Q: The target is a VOC family protein from Sphingobacterium: MIKLDPIIAVKDVLSSARWYEELFGLKNNHGGSNFAVLQDESGETVICLHEWGSHNHPSMTDPTILPGNGLILYFKTTDFESIRGKAEEMEVQIIQDTHRNTNYNRLEFSIKDLDGYYISITEYHNYQG

The starting minibinder is: SEADRRIRALLQRLERASGDEALRITKELEGIVEGVLSEGNAPNPEQYWNLLHPLYILDARLNHARKQRQAAERAQ

A: Every structure and effect on binding here comes from computation, not experiment.

Q: Ala60→Glu in the binder: good idea or bad idea for binding?

A: Bad idea; predicted binding drops. Ala60, on helix 3, nestles against the target's Asn29, His30 and Val37. With glutamate, the binder cannot be placed reliably, and either size or charge could be responsible.

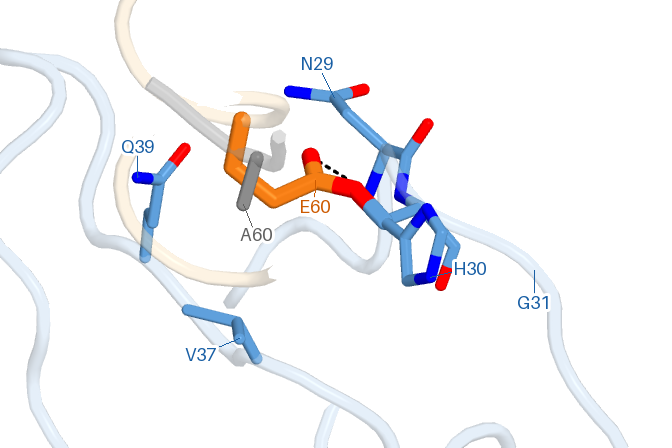
Ala60→Glu, with the old side chain gray, the new one orange, and target residues including Asn29, His30 and Val37 blue. Here and below, any dashes link polar atoms that lie close in one sampled model; a bond that most other predictions lack is treated as absent in the text.

Q: Would one expect the Ala60→Tyr variant to bind less well than the working design?

A: Yes, weaker binding is predicted. A bulky ring replaces the methyl group facing that patch, and the binding geometry becomes uncertain.

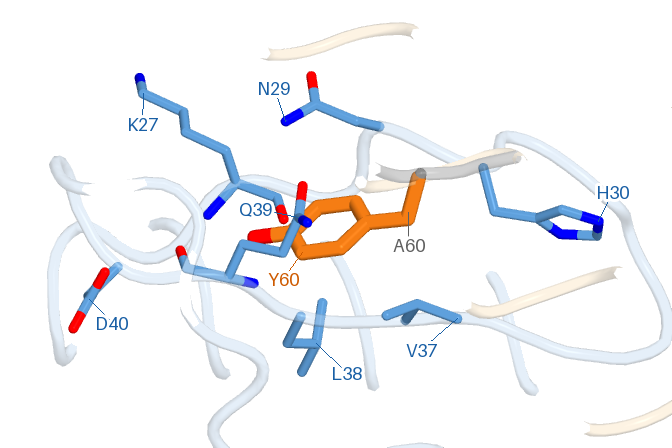
Ala60→Tyr overlaid on the earlier pose, near target Asn29, His30 and Val37.

Q: Give me a call on Ala60→Gln: keep, cut, or indifferent?

A: Cut; modelled binding worsens, with no dependable placement. Glutamine resembles glutamate without the charge, so crowding looks the likelier problem.

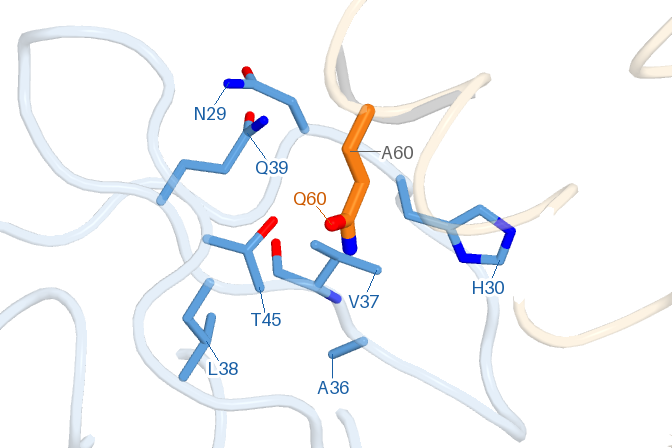
Ala60→Gln overlaid on the earlier pose, near target Asn29, His30 and Val37.

Q: So if I introduce Glu34→Ile + Lys67→Glu, does binding go down?

A: Yes, it is predicted to drop. Glu34, on helix 2, rests against target His55, while Lys67, on helix 3, hydrogen-bonds to target Asn29. Glutamate cannot donate a hydrogen bond as lysine does, but the variant's contacts are uncertain and neither replacement can be singled out.

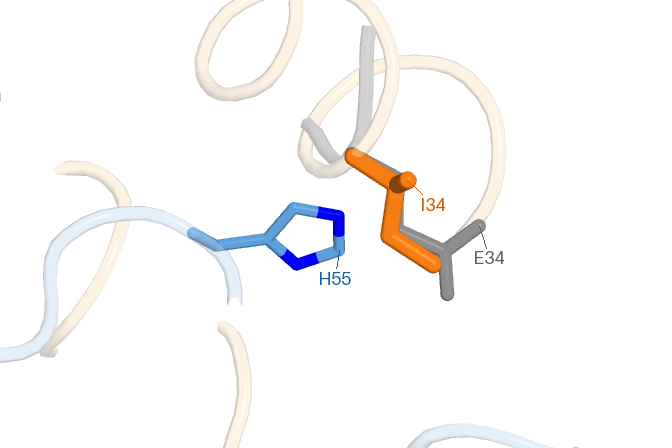
Glu34→Ile overlaid on the earlier pose, beside target His55.

Q: Is Glu34→Thr alone a good idea or a bad one?

A: A bad one; computed affinity falls and the docking is unclear. Threonine may be too short to reach target His55, and its branching near the backbone, shared by isoleucine, suits helices poorly.

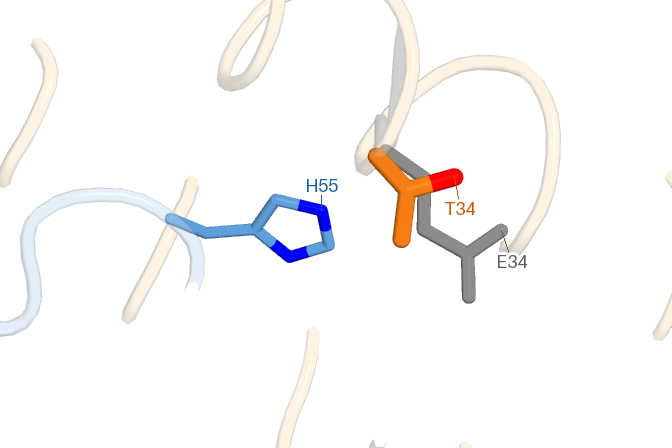
Glu34→Thr overlaid on the earlier pose, beside target His55.

Q: Is weaker binding predicted for Ser38→Ala + Ile57→Phe?

A: No, comparable binding is expected. On helix 2, alanine gives up Ser38's hydrogen bond to target His55. On helix 3, Phe57 keeps isoleucine's contacts with target Asp5 and Cys48 and adds Ile7 and Phe35. Binder Ala60 gains a backbone hydrogen bond to target Gln39 but leaves Asn29. Gains and losses may cancel, and neither replacement is kept.

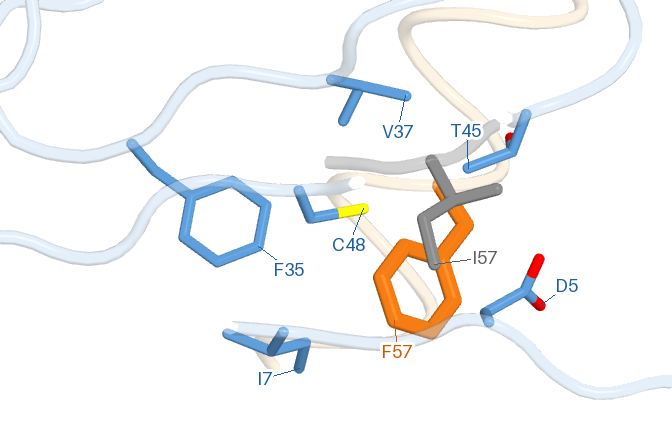
Ile57→Phe among target Asp5, Ile7, Phe35 and Cys48.

Q: Keep, cut, or indifferent on Tyr56→Pro?

A: Cut; predicted binding worsens. Tyr56 lies against the target's His30 and Phe35. Proline removes the aromatic ring and probably distorts helix 3, and no trustworthy arrangement emerges.

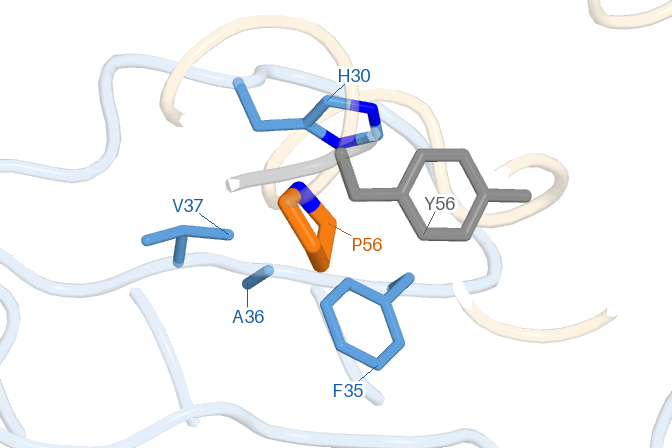
Tyr56→Pro overlaid on the earlier pose, near target His30 and Phe35.

Q: Does binding go down with Tyr56→Phe?

A: Yes, it drops in the prediction. Phenylalanine retains the ring that meets target His30 and Phe35, yet the binder's placement becomes doubtful. The hydroxyl may matter, though the contacts don't explain why.

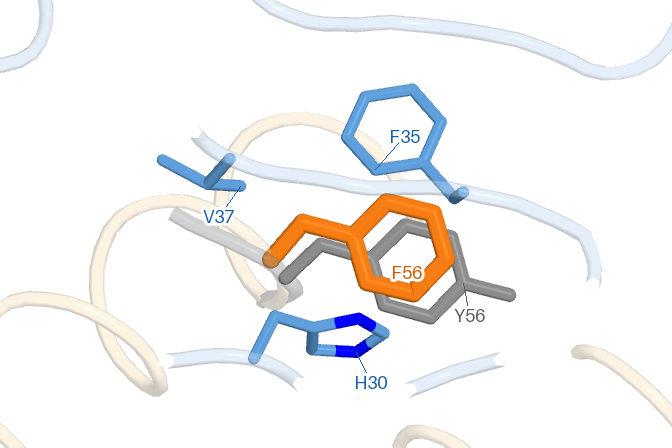
Tyr56→Phe overlaid on the earlier pose, near target His30 and Phe35.

Q: Glu30→Asp + Tyr56→Phe: good idea or bad?

A: Bad; modelled binding weakens and the complex is poorly defined. Binder Glu30, on helix 2, only grazes target His30, and aspartate is shorter still. Tyr56→Phe is unfavorable alone, so aspartate's share is unknown.

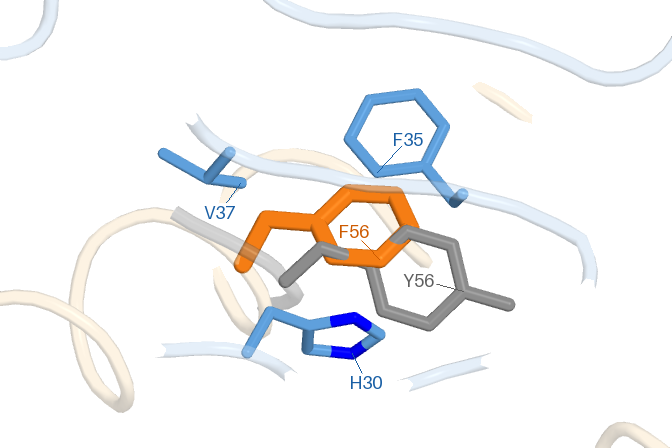
Tyr56→Phe from the paired variant, overlaid on the earlier pose near target His30 and Phe35.

Q: Would weaker binding be expected with Glu46→Asp?

A: Yes, a loss is predicted. Glu46, early in helix 3, just brushes target Pro58. Shortening it leaves the binding mode unsettled, which so faint a contact hardly explains.

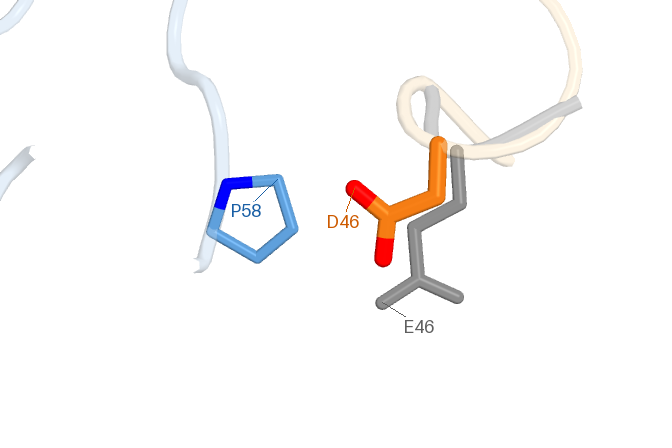
Glu46→Asp overlaid on the earlier pose, beside target Pro58.

Q: What's your call on Ala60→Val?

A: Cut; computed binding worsens, again without a reliable fit. Even valine seems too large for the space by target Asn29, His30 and Val37.

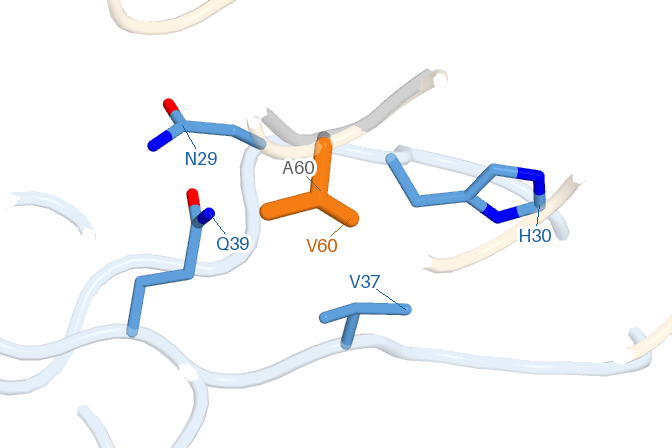
Ala60→Val overlaid on the earlier pose, near target Asn29, His30 and Val37.

Q: If I introduce Glu46→Arg, does binding go down?

A: No, it is predicted to go up, and this becomes the working design. Arginine settles against target Pro58, which glutamate only skims, plausibly through its longer reach. Binder His53 gains a hydrogen bond to target His50, and binder Ala60's backbone gains one to target Gln39, while binder Trp49 loses its bond to target His55's backbone.

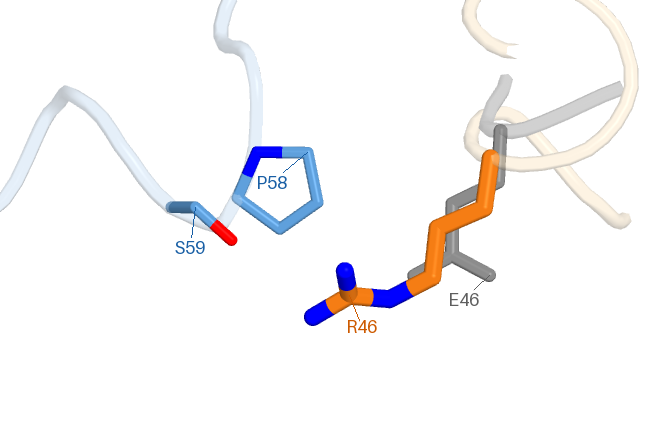
Glu46→Arg beside target Pro58 and Ser59.

Q: Is Ala60→Lys a good idea or a bad one?

A: A bad one; predicted binding falls sharply. Alanine now touches target Asn29 and Val37, with its backbone bonded to Gln39. Lysine yields no credible placement, probably because it prevents that close approach.

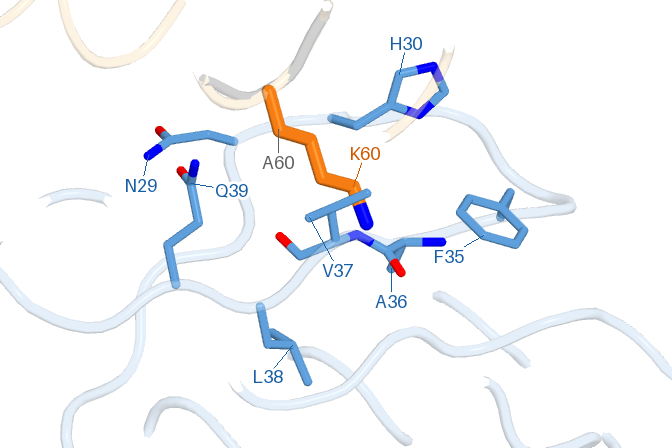
Ala60→Lys overlaid on the earlier pose, near target Asn29, Val37 and Gln39.

Q: Would you expect His53→Tyr to bind less well than the working design?

A: No, better binding is expected, and the replacement is carried forward. His53, on helix 3, contacts target Ile7 and Phe35 and hydrogen-bonds to His50. Tyrosine preserves all that and also presses against target His50, His55 and His57, so its larger ring seems to fill the site better while still offering a polar group.

Nearby, binder Trp49 regains its bond to target His55's backbone and shifts its packing from His50 and His55 to Asn56 and Pro58. Binder Arg46 loses its hold on that proline.

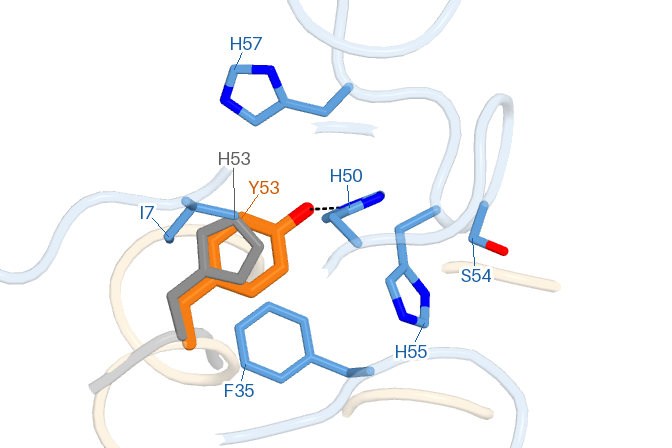
His53→Tyr among target Ile7, Phe35, His50, His55 and His57.

Q: Arg61→Lys: keep, cut, or indifferent?

A: Indifferent; modelled binding is flat, so arginine stays. From helix 3, both side chains make only glancing contact with target Gln39, and lysine also grazes Gly43.

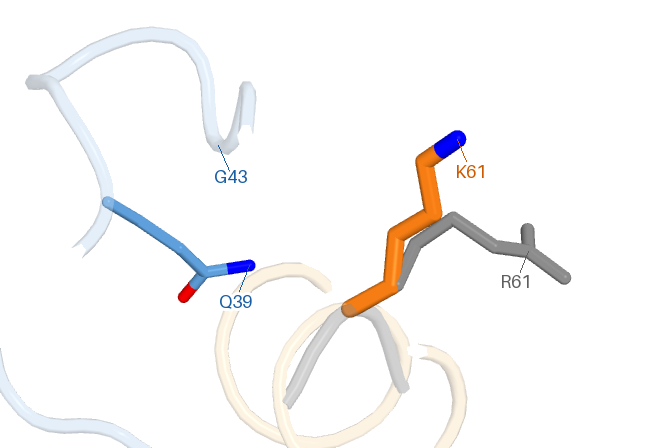
Arg61→Lys near target Gln39 and Gly43.

Q: With Glu30→Phe + Pro43→Lys, does binding go down?

A: No, computed binding rises, and both join the working design. Binder Phe30 lies against target His30, which glutamate scarcely reaches, and binder Asp59 gains a hydrogen bond to that histidine. Position 43, in a binder loop, has no lasting target contact before or after. Ring against ring is a plausible explanation, but neither replacement is assessed alone.

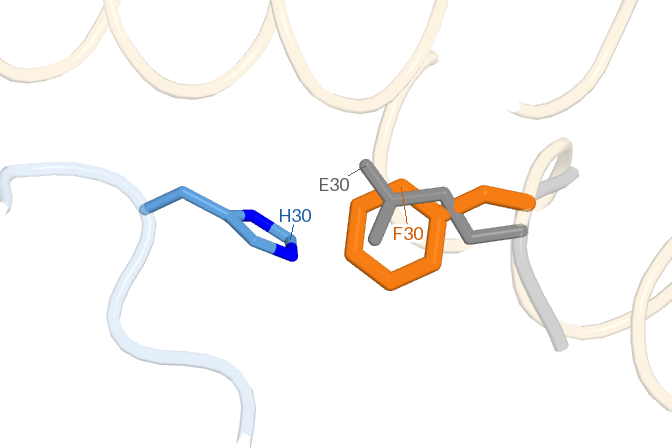
Glu30→Phe beside target His30.

Q: On this working design, is Arg61→Lys a good idea or a bad one?

A: Neither, really; predicted binding holds steady and arginine remains. Arg61 now forms a salt bridge with target Glu44. Lysine forms it too, suggesting either positive charge serves.

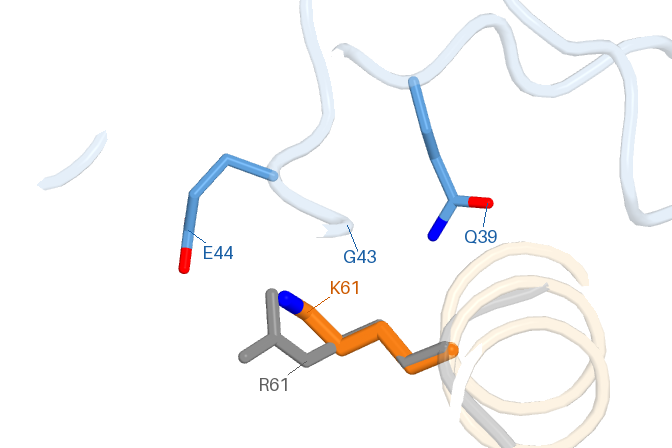
Arg61→Lys near target Gln39, Gly43 and Glu44.

Q: Which design comes out best overall?

A: The one carrying Glu30→Phe + Pro43→Lys + Glu46→Arg + His53→Tyr. It is predicted to bind far better than the start, with a confidently modelled interface.

Its sequence is: SEADRRIRALLQRLERASGDEALRITKELFGIVEGVLSEGNAKNPRQYWNLLYPLYILDARLNHARKQRQAAERAQ

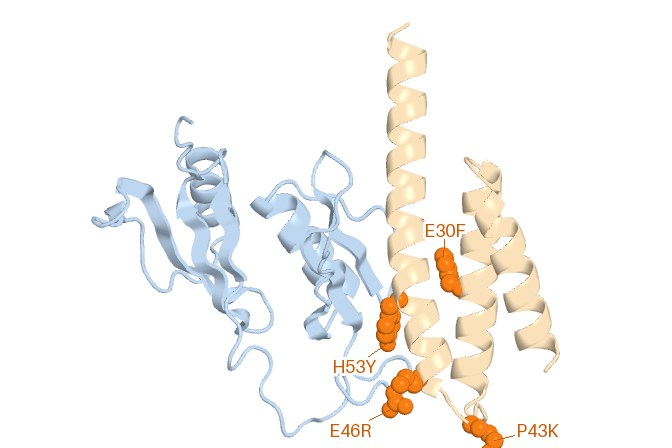
The final complex, with the target pale blue, the binder pale orange, and side chains that differ from the start as orange spheres.

Q: What does this target want from a binder?

A: The predictions favor aromatic side chains along helix 3, facing a histidine-rich surface. Binder Trp49 meets the target loop from His55 to Pro58. Binder Tyr53 covers target Ile7 and Phe35 and hydrogen-bonds to His50, while binder Tyr56 meets target His30 and Phe35. A hydrophobic residue at binder position 57 sits by target Cys48, and position 60 does best as a small alanine.

Polar contacts complete the helix: binder Asp59 pairs with target His30, a positive charge at binder position 61 with target Glu44, binder Asn63 and Lys67 with target Asn29, and binder His64 with the target backbone at Glu41 and Gly43. Arginine is favored at binder position 46, although its packing does not persist. From helix 2, Leu37 meets target His55 and Phe30 meets target His30, with Phe30's predicted benefit seen only alongside Lys43.

On the binder, the predictions argue against enlarging Ala60, trading Tyr56 for proline or even phenylalanine, placing threonine at 34 or aspartate at 46, and combining Glu34→Ile + Lys67→Glu.